# Editing a minibinder against a DNA methyltransferase

The target is 6-O-methylguanine DNA methyltransferase from Streptomyces.

Target sequence: MAHGERGLAADQWRHWQETYSAHPGMYGSRPSAPARHAAEAFRAAGAAKVLELGAGHGRDALHFAREGFTVHATDFSATALDQLRHAARVEGLGDRITTSVHDVREPLPLADDSAEAVFAHMLLCMALSTPDIRALVDEVRRVLRPGGVFVYTVRHTGDAHYEAGTGHGDDIYEHGGFAVHFFSRRLVDDLAEGWRLADVHSFEEGELPRRLWRVTQTLPR

Starting binder sequence: SDEKFEELKNKLIDLLENGASKEEILSAFKELDIYVGFSPFSPERQAEMEKILKFFKDYIEEKFKD

Here is the predicted structure of the unmutated complex.
Amino acid sequence: MAHGERGLAADQWRHWQETYSAHPGMYGSRPSAPARHAAEAFRAAGAAKVLELGAGHGRDALHFAREGFTVHATDFSATALDQLRHAARVEGLGDRITTSVHDVREPLPLADDSAEAVFAHMLLCMALSTPDIRALVDEVRRVLRPGGVFVYTVRHTGDAHYEAGTGHGDDIYEHGGFAVHFFSRRLVDDLAEGWRLADVHSFEEGELPRRLWRVTQTLPR
Amino acid sequence: SDEKFEELKNKLIDLLENGASKEEILSAFKELDIYVGFSPFSPERQAEMEKILKFFKDYIEEKFKD
């Protein structure tokens, strides 16, 4: 077997978790631009219950809670989620945010049809193989109610760092122990099979810049 | 921590100060740039690192302007 994609993914998730947990309190309080956009889309769709995958220290989860949503936030890092819960209590939002420590390569810890909206910012591109990504999108489909909305962002193959570092196949590149799965438009379209693909928006973030897809897809009723 | 960021930054600074070749300077900048592009940091720390990268990018471009 060639260099194992599953072995790479496991090492990458561990390395990411160790790095992220080592920097507690680095989180800023301003929501990301994608989270602001997503809150508007979720409200327009009549959603009240939001699942965030890869919430980290929770700047976006806090934004959704401030906007009146009930939020369930998942992340690898128990430390990050502890900080999120603390921040939520300080802001008087403790009743609106629940958390689960979770590895997105495992089935989501939610029942069928239990979420009205799902948000994942810069998660699906982080150290996940194509099979891992497909399995995660299948789980998002399972937990969303019919008519539910999934908004996600990923670095795409037009990113300035696409093809930088060590290639692992499938548009996965690695540097310093961190792997990025850059999304082609074809992968975006493929993951929308069985959904209504409402929007694929290319945008830039930061000074590098990172070049990202913001994808909005809805589950048919 | 960002010890690796500081290490790579200081390598670039040393090369610039000691009159290293264009090729060496561009290689050191590229290594710093890729490190920032792949490493996960908080949004605030990421923005700070990116401003430092832009400073060096602009400086190097002016230094080797044809």
């Amino acid at each position: 077997m060639a260099h194992g994609e599953r072995g790479l993914a496991a090492d990458q998730w561990r390395h990411w978790q160790e790095t992220y947990s080592a920097h507690p309190g680095m989180y800023g309080s301003r929501p990301s631009a994608p989270a602001r956009h997503a809150a508007e889309a979720f409200r327009a769709a009549g959603a009240a219950k939001v699942l965030e995958l890869g919430a980290g220290h929770g700047r976006d989860a806090l934004h959704f809670a401030r906007e009146g949503f009930t939020v369930h936030a998942t992340d690898f890092s128990a430390t990050a989620l502890d900080q999120l819960r603390h921040a939520a209590r300080v802001e008087g939002l403790g009743d609106r945010i629940t958390t689960s420590v979770h590895d997105v390569r495992e089935p989501l810890p939610l029942a069928d049809d239990s979420a009205e909206a799902v948000f994942a910012h810069m998660l699906l591109c982080m150290a996940l193989s194509t099979p891992d990504i497909r399995a995660l999108v299948d789980e998002v489909r399972r937990v969303l109610r019919p008519g539910g909305v999934f908004v996600y962002t990923v670095r795409h193959t037009g990113d300035a760092h696409y093809e930088a570092g060590t290639g692992h196949g499938d548009d996965i590149y690695e540097h310093g122990g961190f792997a990025v799965h850059f999304f082609s438009r074809r992968l975006v379209d493929d993951l929308a099979e069985g959904w209504r693909l409402a929007d694929v928006h290319s945008f830039e973030e930061g000074e590098l810049p990172r070049r990202l897809w913001r994808v909005t897809q809805t589950l048919p009723r | 921590s960002d010890e690796k960021f500081e290490e790579l930054k200081n390598k670039l600074i040393d090369l610039l100060e000691n009159g290293a070749s264009k090729e060496e300077i561009l290689s050191a900048f590229k290594e710093l740039d890729i490190y920032v592009g792949f490493s996960p940091f908080s949004p605030e720390r990421q923005a700070e690192m990116e401003k430092i990268l832009k400073f060096f990018k602009d400086y190097i471009e002016e230094k080797f302007k044809d």

The structures and the effect of every edit come from computer prediction, not from measurement.

1. The first candidate carries P40Q, at a binder loop proline that rests against the target's Trp16 and Phe178. Predicted binding rises, and the candidate becomes the incumbent, the design on which further edits are made. Gln40 keeps Phe178, trades Trp16 for the target's Met126 and hydrogen-bonds to the target backbone at Ala179. Glutamine can donate hydrogen bonds and proline cannot, which may explain the gain, although contacts also shift elsewhere.

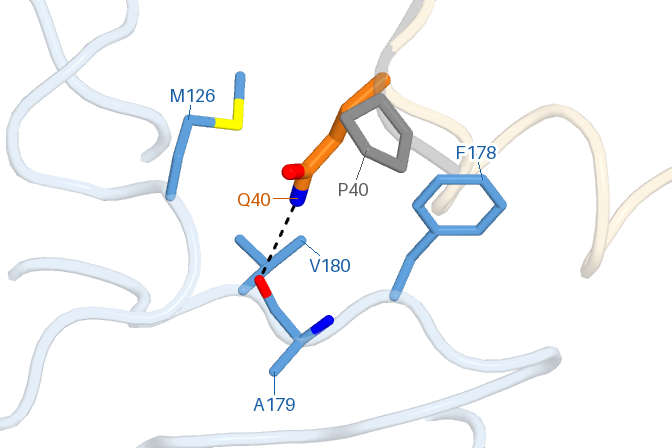
P40Q, with the old side chain (gray) laid onto the pose of the new one (orange), beside target residues Met126, Phe178, Ala179 and Val180 (blue). In every panel, a dashed line is a polar contact in that particular model; the text goes by what most predictions agree on, which may be fewer bonds.

2. K51P replaces a lysine in the binder's third helix that lies against the target's Trp16 and Tyr27 and forms a salt bridge with its Glu207. As a result, much predicted affinity is lost. Pro51 still meets both rings and adds the target's Tyr20, but the salt bridge disappears, as does the hydrogen bond from binder Gln40. Proline lacks the backbone NH that holds a helix together, so helix strain is the likely cause.

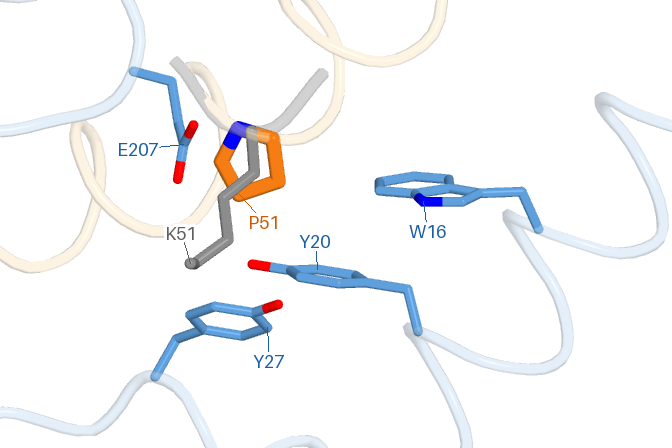
K51P, with target residues Trp16, Tyr20, Tyr27 and Glu207.

3. N18E changes an asparagine in the binder's first helix that only grazes the target's Arg6. Against the incumbent, binding is predicted to be about the same, and the edit is not kept. Glu18 also just grazes Arg6. Opposite charges near each other do not necessarily make a useful salt bridge.

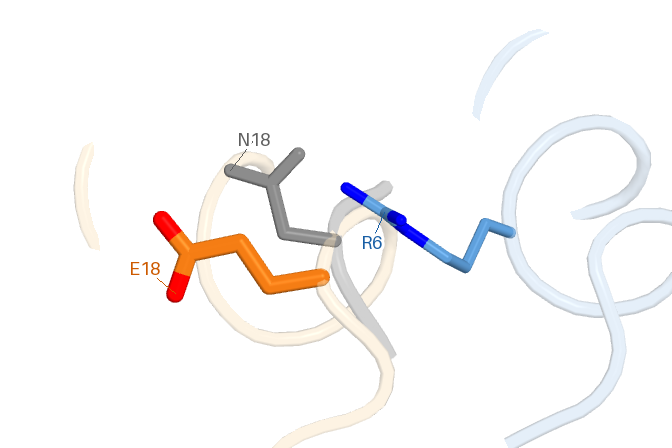
N18E beside the target's Arg6.

4. This candidate combines L16I and I34L. Binder Leu16 hardly reaches the target's Ala9, while Ile34, in the binder's second helix, sits against the target's His175. Modelled binding rises, and both edits pass into the incumbent. Ile16 remains marginal, Leu34 keeps His175, and binder Gln46 now meets the target's Arg210, though some contacts of binder Tyr35 and the Lys51 salt bridge go. Altered side-chain branching may subtly reseat the helices, but neither edit can be credited alone.

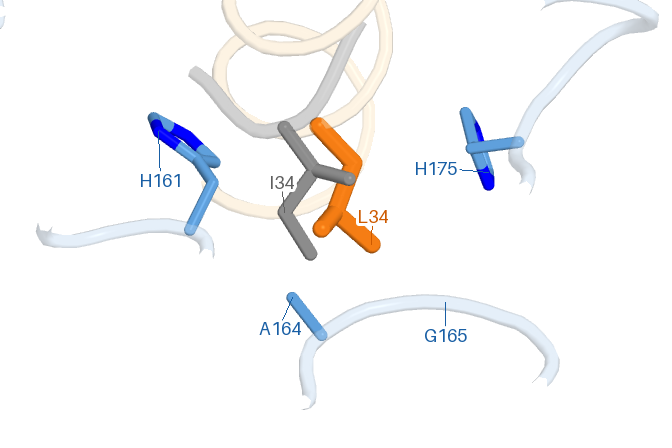
I34L, with target residues His161, Ala164, Gly165 and His175.

5. K51P is tried on the new incumbent, where binder Lys51 touches the target's Trp16 and Tyr20 and hydrogen-bonds to its Tyr27. Predicted affinity is lost as a result. Pro51 retains Trp16 and Tyr20 and touches the target's Glu207, but the hydrogen bond goes, and binder Ser39 and Gln46 let go of the target's Arg210. A few new contacts elsewhere apparently cannot make up for a disturbed helix.

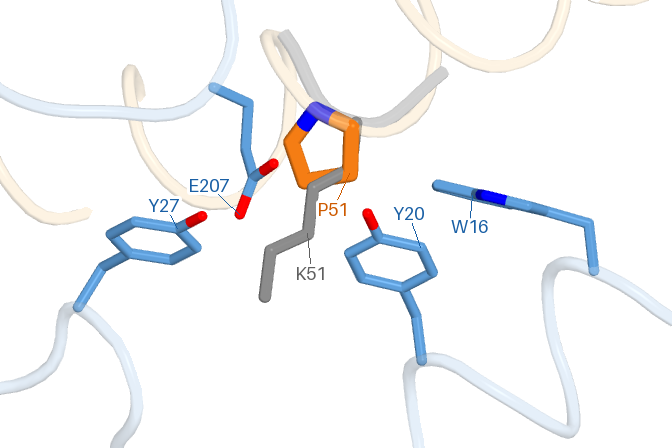
K51P among the target's Trp16, Tyr20, Tyr27 and Glu207.

6. E50D shortens a glutamate in the binder's third helix. On the target, Glu50 hydrogen-bonds to the Glu207 backbone, lies against Glu207 and Leu208, and forms a salt bridge with Arg210. The candidate is predicted to be a poorer binder than the incumbent. Asp50 keeps both polar links but loses Leu208, and binder Tyr35 and Ser39 come off the target's Phe178. The charge is unchanged, so reach is probably what matters.

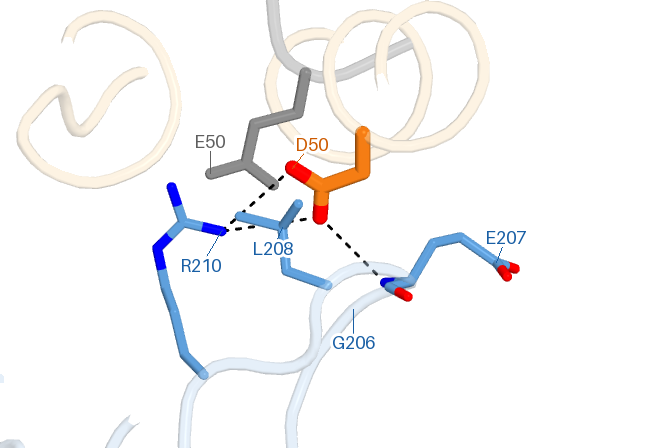
E50D, with target residues Gly206, Glu207, Leu208 and Arg210.

7. E44Q neutralizes binder Glu44, which touches the target's Gly28 and hydrogen-bonds to its backbone. Computed binding holds steady, and the incumbent stays. Gln44 loses the hydrogen bond and only brushes Gly28, suggesting that this contact contributes little.

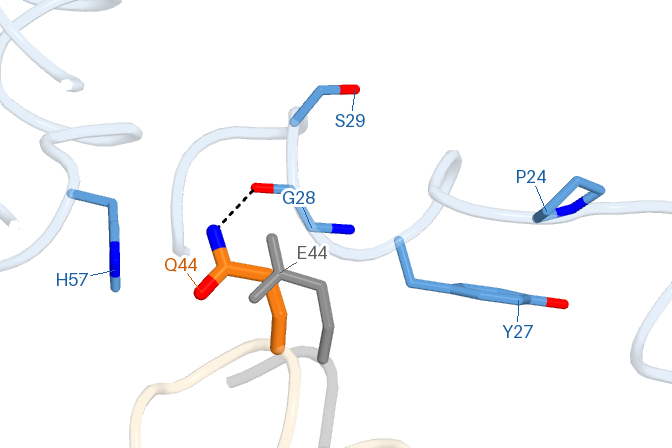
E44Q, with target residues Pro24, Tyr27, Gly28, Ser29 and His57.

8. F55A removes a ring in the binder's third helix that rests on the target's Gln12 and Trp13. Predicted affinity is neither clearly gained nor lost, so the edit is left behind. Ala55 has no stable partner, and the binder shifts, bringing its Phe41 against the target's Thr19 and His23 while giving up other contacts. The gains may offset the losses, so this result does not show that Phe55 is idle.

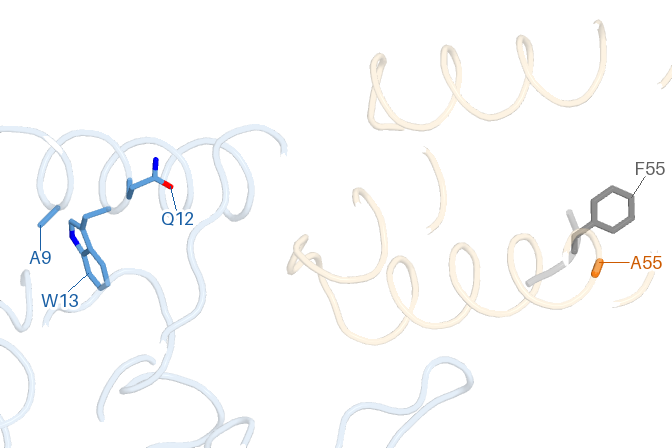
F55A, with target residues Ala9, Gln12 and Trp13.

9. L53A trims a leucine in the binder's third helix that scarcely meets the target's Leu208. The candidate is predicted to bind better than the incumbent and replaces it. Ala53 makes no lasting target contact itself. However, binder Val36 now reaches Leu208, binder Tyr35 touches the target's Gly176, and the backbone of binder Gly37 hydrogen-bonds to the target's Arg210. Removing bulk plausibly lets the second helix settle closer.

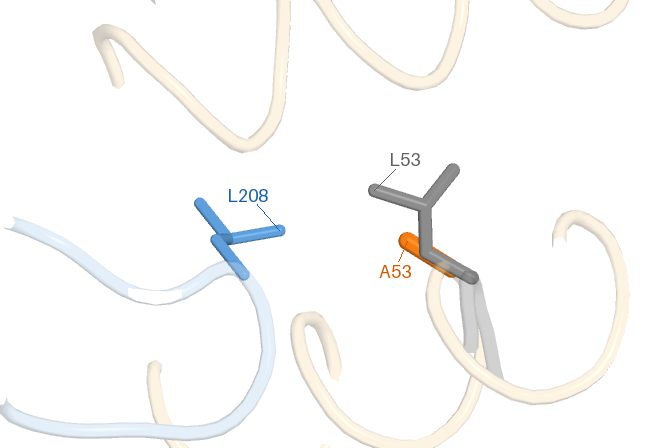
L53A beside the target's Leu208.

10. E50D is tried in this new background, where binder Glu50 has the same ties to the target's Glu207, Leu208 and Arg210. Modelled binding drops. This time Asp50 touches Glu207 and Leu208 but loses both the hydrogen bond and the salt bridge. Together with candidate 6, this suggests that aspartate can make some of glutamate's contacts, but not all at once.

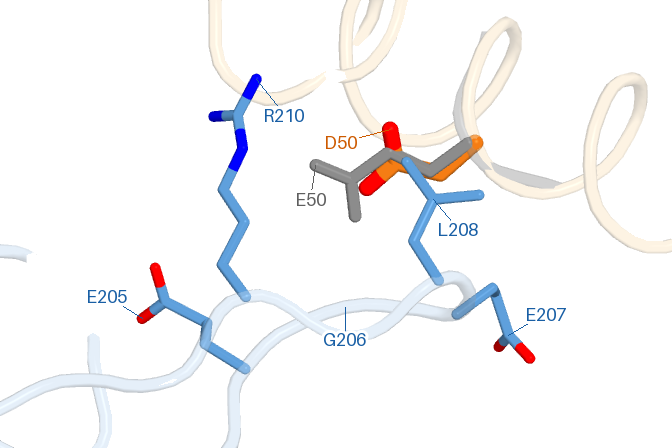
E50D, with target residues Glu205, Gly206, Glu207, Leu208 and Arg210.

11. E44D and E50S come together. Binder Glu44 now only skims the target's Gly28, whereas Glu50 engages the target's Glu207, Leu208 and Arg210. The pair costs predicted affinity. Asp44 finds no steady partner, Ser50 keeps only the hydrogen bond to the Glu207 backbone, and some first-helix contacts vanish. A short, neutral residue at position 50 is the likelier cause, though the edits are not tested separately.

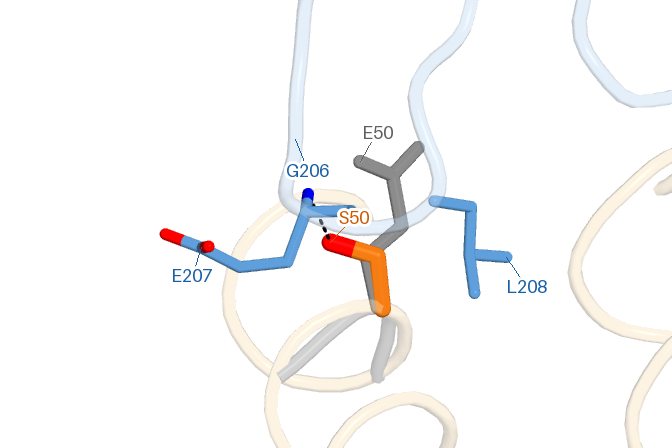
E50S, with the old binder laid onto the new pose, near target residues Gly206, Glu207 and Leu208.

12. F38R replaces a ring in the binder's second helix that nestles among the target's His161, Ala164, Tyr173, Glu174, His175, Val180 and Phe182. The candidate is predicted to be a far poorer binder than the incumbent. It cannot be placed reliably on the target, so its contacts are unknown. This largely aromatic and nonpolar pocket probably suits a flat hydrophobic ring much better than a charge that must shed water to enter.

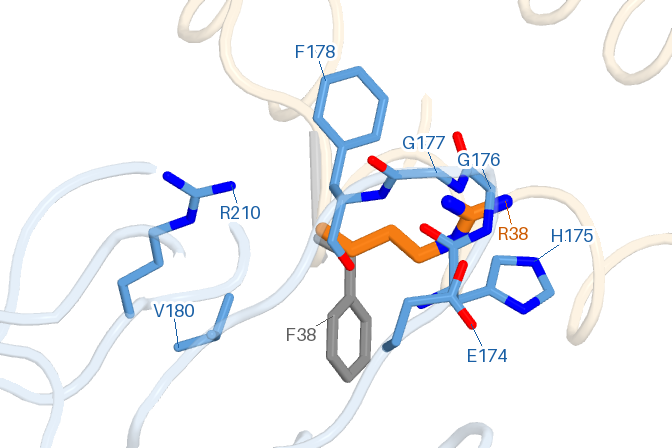
F38R laid onto the earlier design's pose, with target residues including Glu174, His175, Phe178, Val180 and Arg210.

13. Q40N and E50D each shorten a binder side chain by one carbon. Gln40 touches the target's Met126 and Phe178 and bonds to its Ala179 backbone, while Glu50 holds the target's Glu207, Leu208 and Arg210. Computed binding drops. Asn40 retains only Met126, and Asp50 keeps Leu208 and the salt bridge but loses Glu207. Both seem to fall short, but E50D is already unfavorable alone, so the cost of Q40N is uncertain.

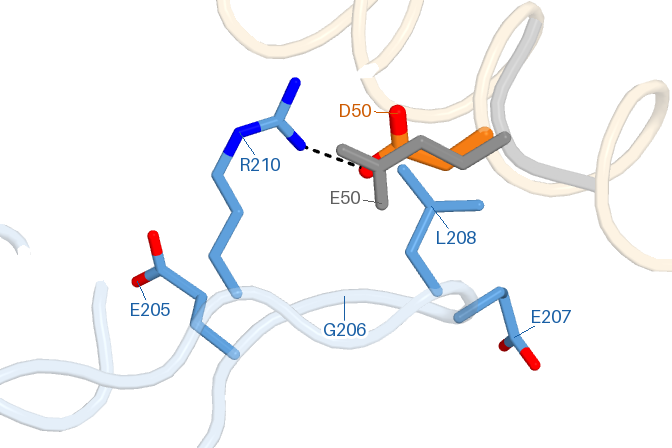
E50D among the target's Glu205, Gly206, Glu207, Leu208 and Arg210.

14. L34E and E50N change the binder leucine lying on the target's His175 and the glutamate paired with the target's Arg210. As a result, a great deal of predicted affinity is lost. Glu34 keeps His175 and adds the target's Ala164, while Asn50 loses both polar links and merely skims the target's Gly206 to Leu208. That loss probably hurts, and so may a charge beside the Phe38 pocket, but their shares cannot be separated.

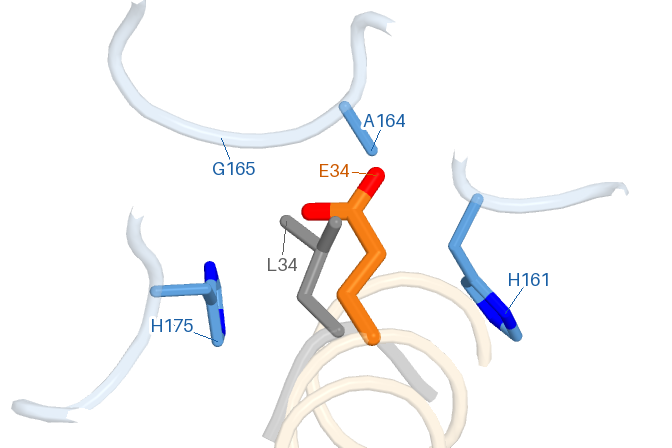
L34E, with target residues His161, Ala164, Gly165 and His175.

15. Y59E replaces a tyrosine in the binder's third helix that leans on the target's Ala9 and Gln12. The candidate is expected to bind about as well as the incumbent, which stays. Glu59 makes only glancing contact with either residue, so the ring's packing here appears dispensable.

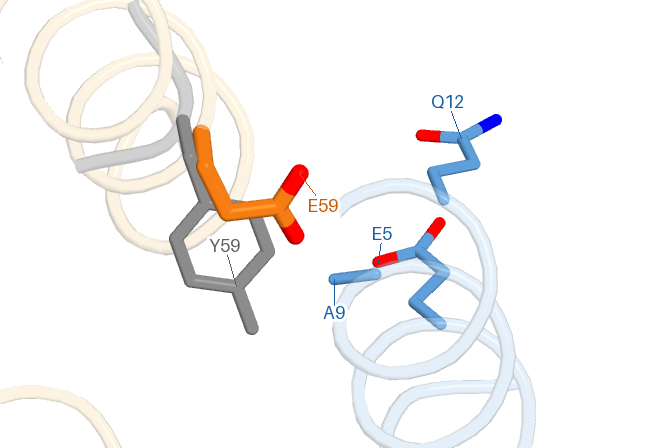
Y59E, with target residues Glu5, Ala9 and Gln12.

16. E44Q is tried again, now with binder Glu44 only faintly in contact with the target's Gly28. Modelled binding holds steady, and the edit is not kept. Gln44 settles against the target's Gly25, again suggesting that neither the charge nor the exact contact here matters much.

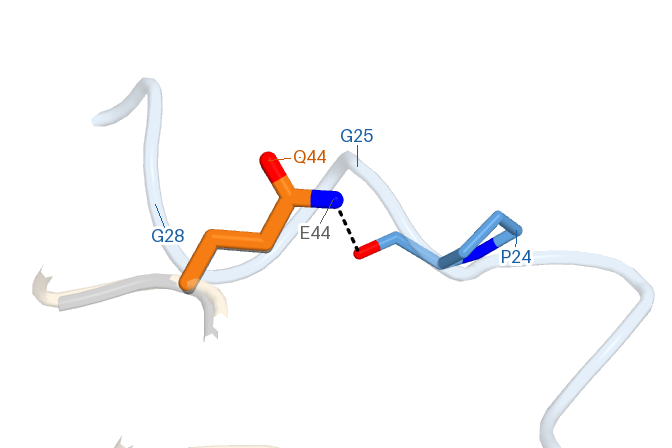
E44Q, with target residues Pro24, Gly25 and Gly28.

17. K51A cuts back binder Lys51, which lies along the target's Trp16, Tyr20, Tyr27 and Glu207 and forms a salt bridge with Glu207. Predicted affinity is essentially neither gained nor lost, and the incumbent stays. Ala51 keeps only Trp16 and Tyr20. Since helix-friendly alanine gives up the salt bridge without clear cost, the losses with proline probably come from its effect on the backbone.

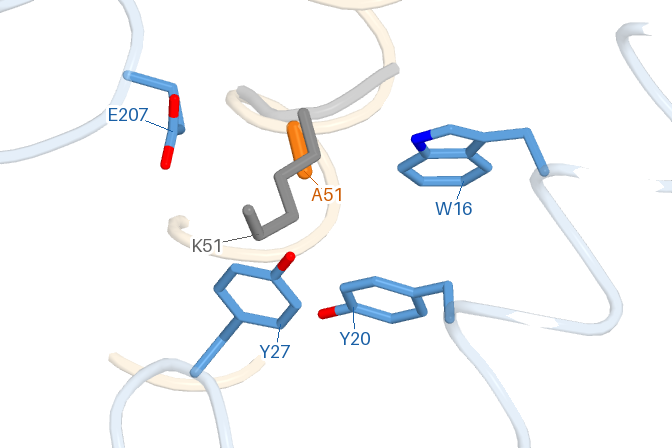
K51A, with target residues Trp16, Tyr20, Tyr27 and Glu207.

The best design overall is candidate 9, which carries L16I, I34L, P40Q and L53A. It is predicted to bind far better than the starting design, and its interface is modelled with confidence.

Final binder sequence: SDEKFEELKNKLIDLIENGASKEEILSAFKELDLYVGFSQFSPERQAEMEKIAKFFKDYIEEKFKD

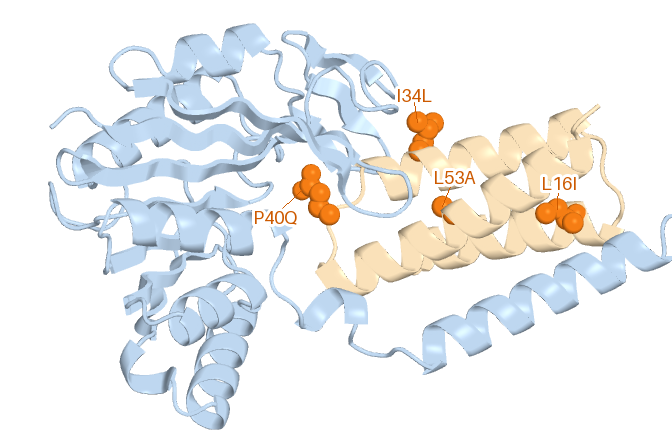
The whole final complex, with the target in pale blue, the binder in pale orange and the side chains that differ from the start as orange spheres.

The predictions favor a binder built around positions 38, 40 and 50. Phe38 supplies a hydrophobic ring for the target pocket lined by Tyr173, His175, Val180 and Phe182. Gln40 offers an amide long enough to reach the target's Ala179 backbone while touching its Met126 and Phe178. Glu50 has the length and charge to engage the target's Glu207, Leu208 and Arg210 together. Around these, the predictions favor a small side chain at binder position 53 and are consistent with a nonpolar one at 34.

They argue against arginine at binder position 38, a shorter side chain at 50 and proline in the helix at 51. Binder positions 44, 55 and 59 tolerate the single edits tried, as does 51 with alanine, so these appear to leave the most freedom.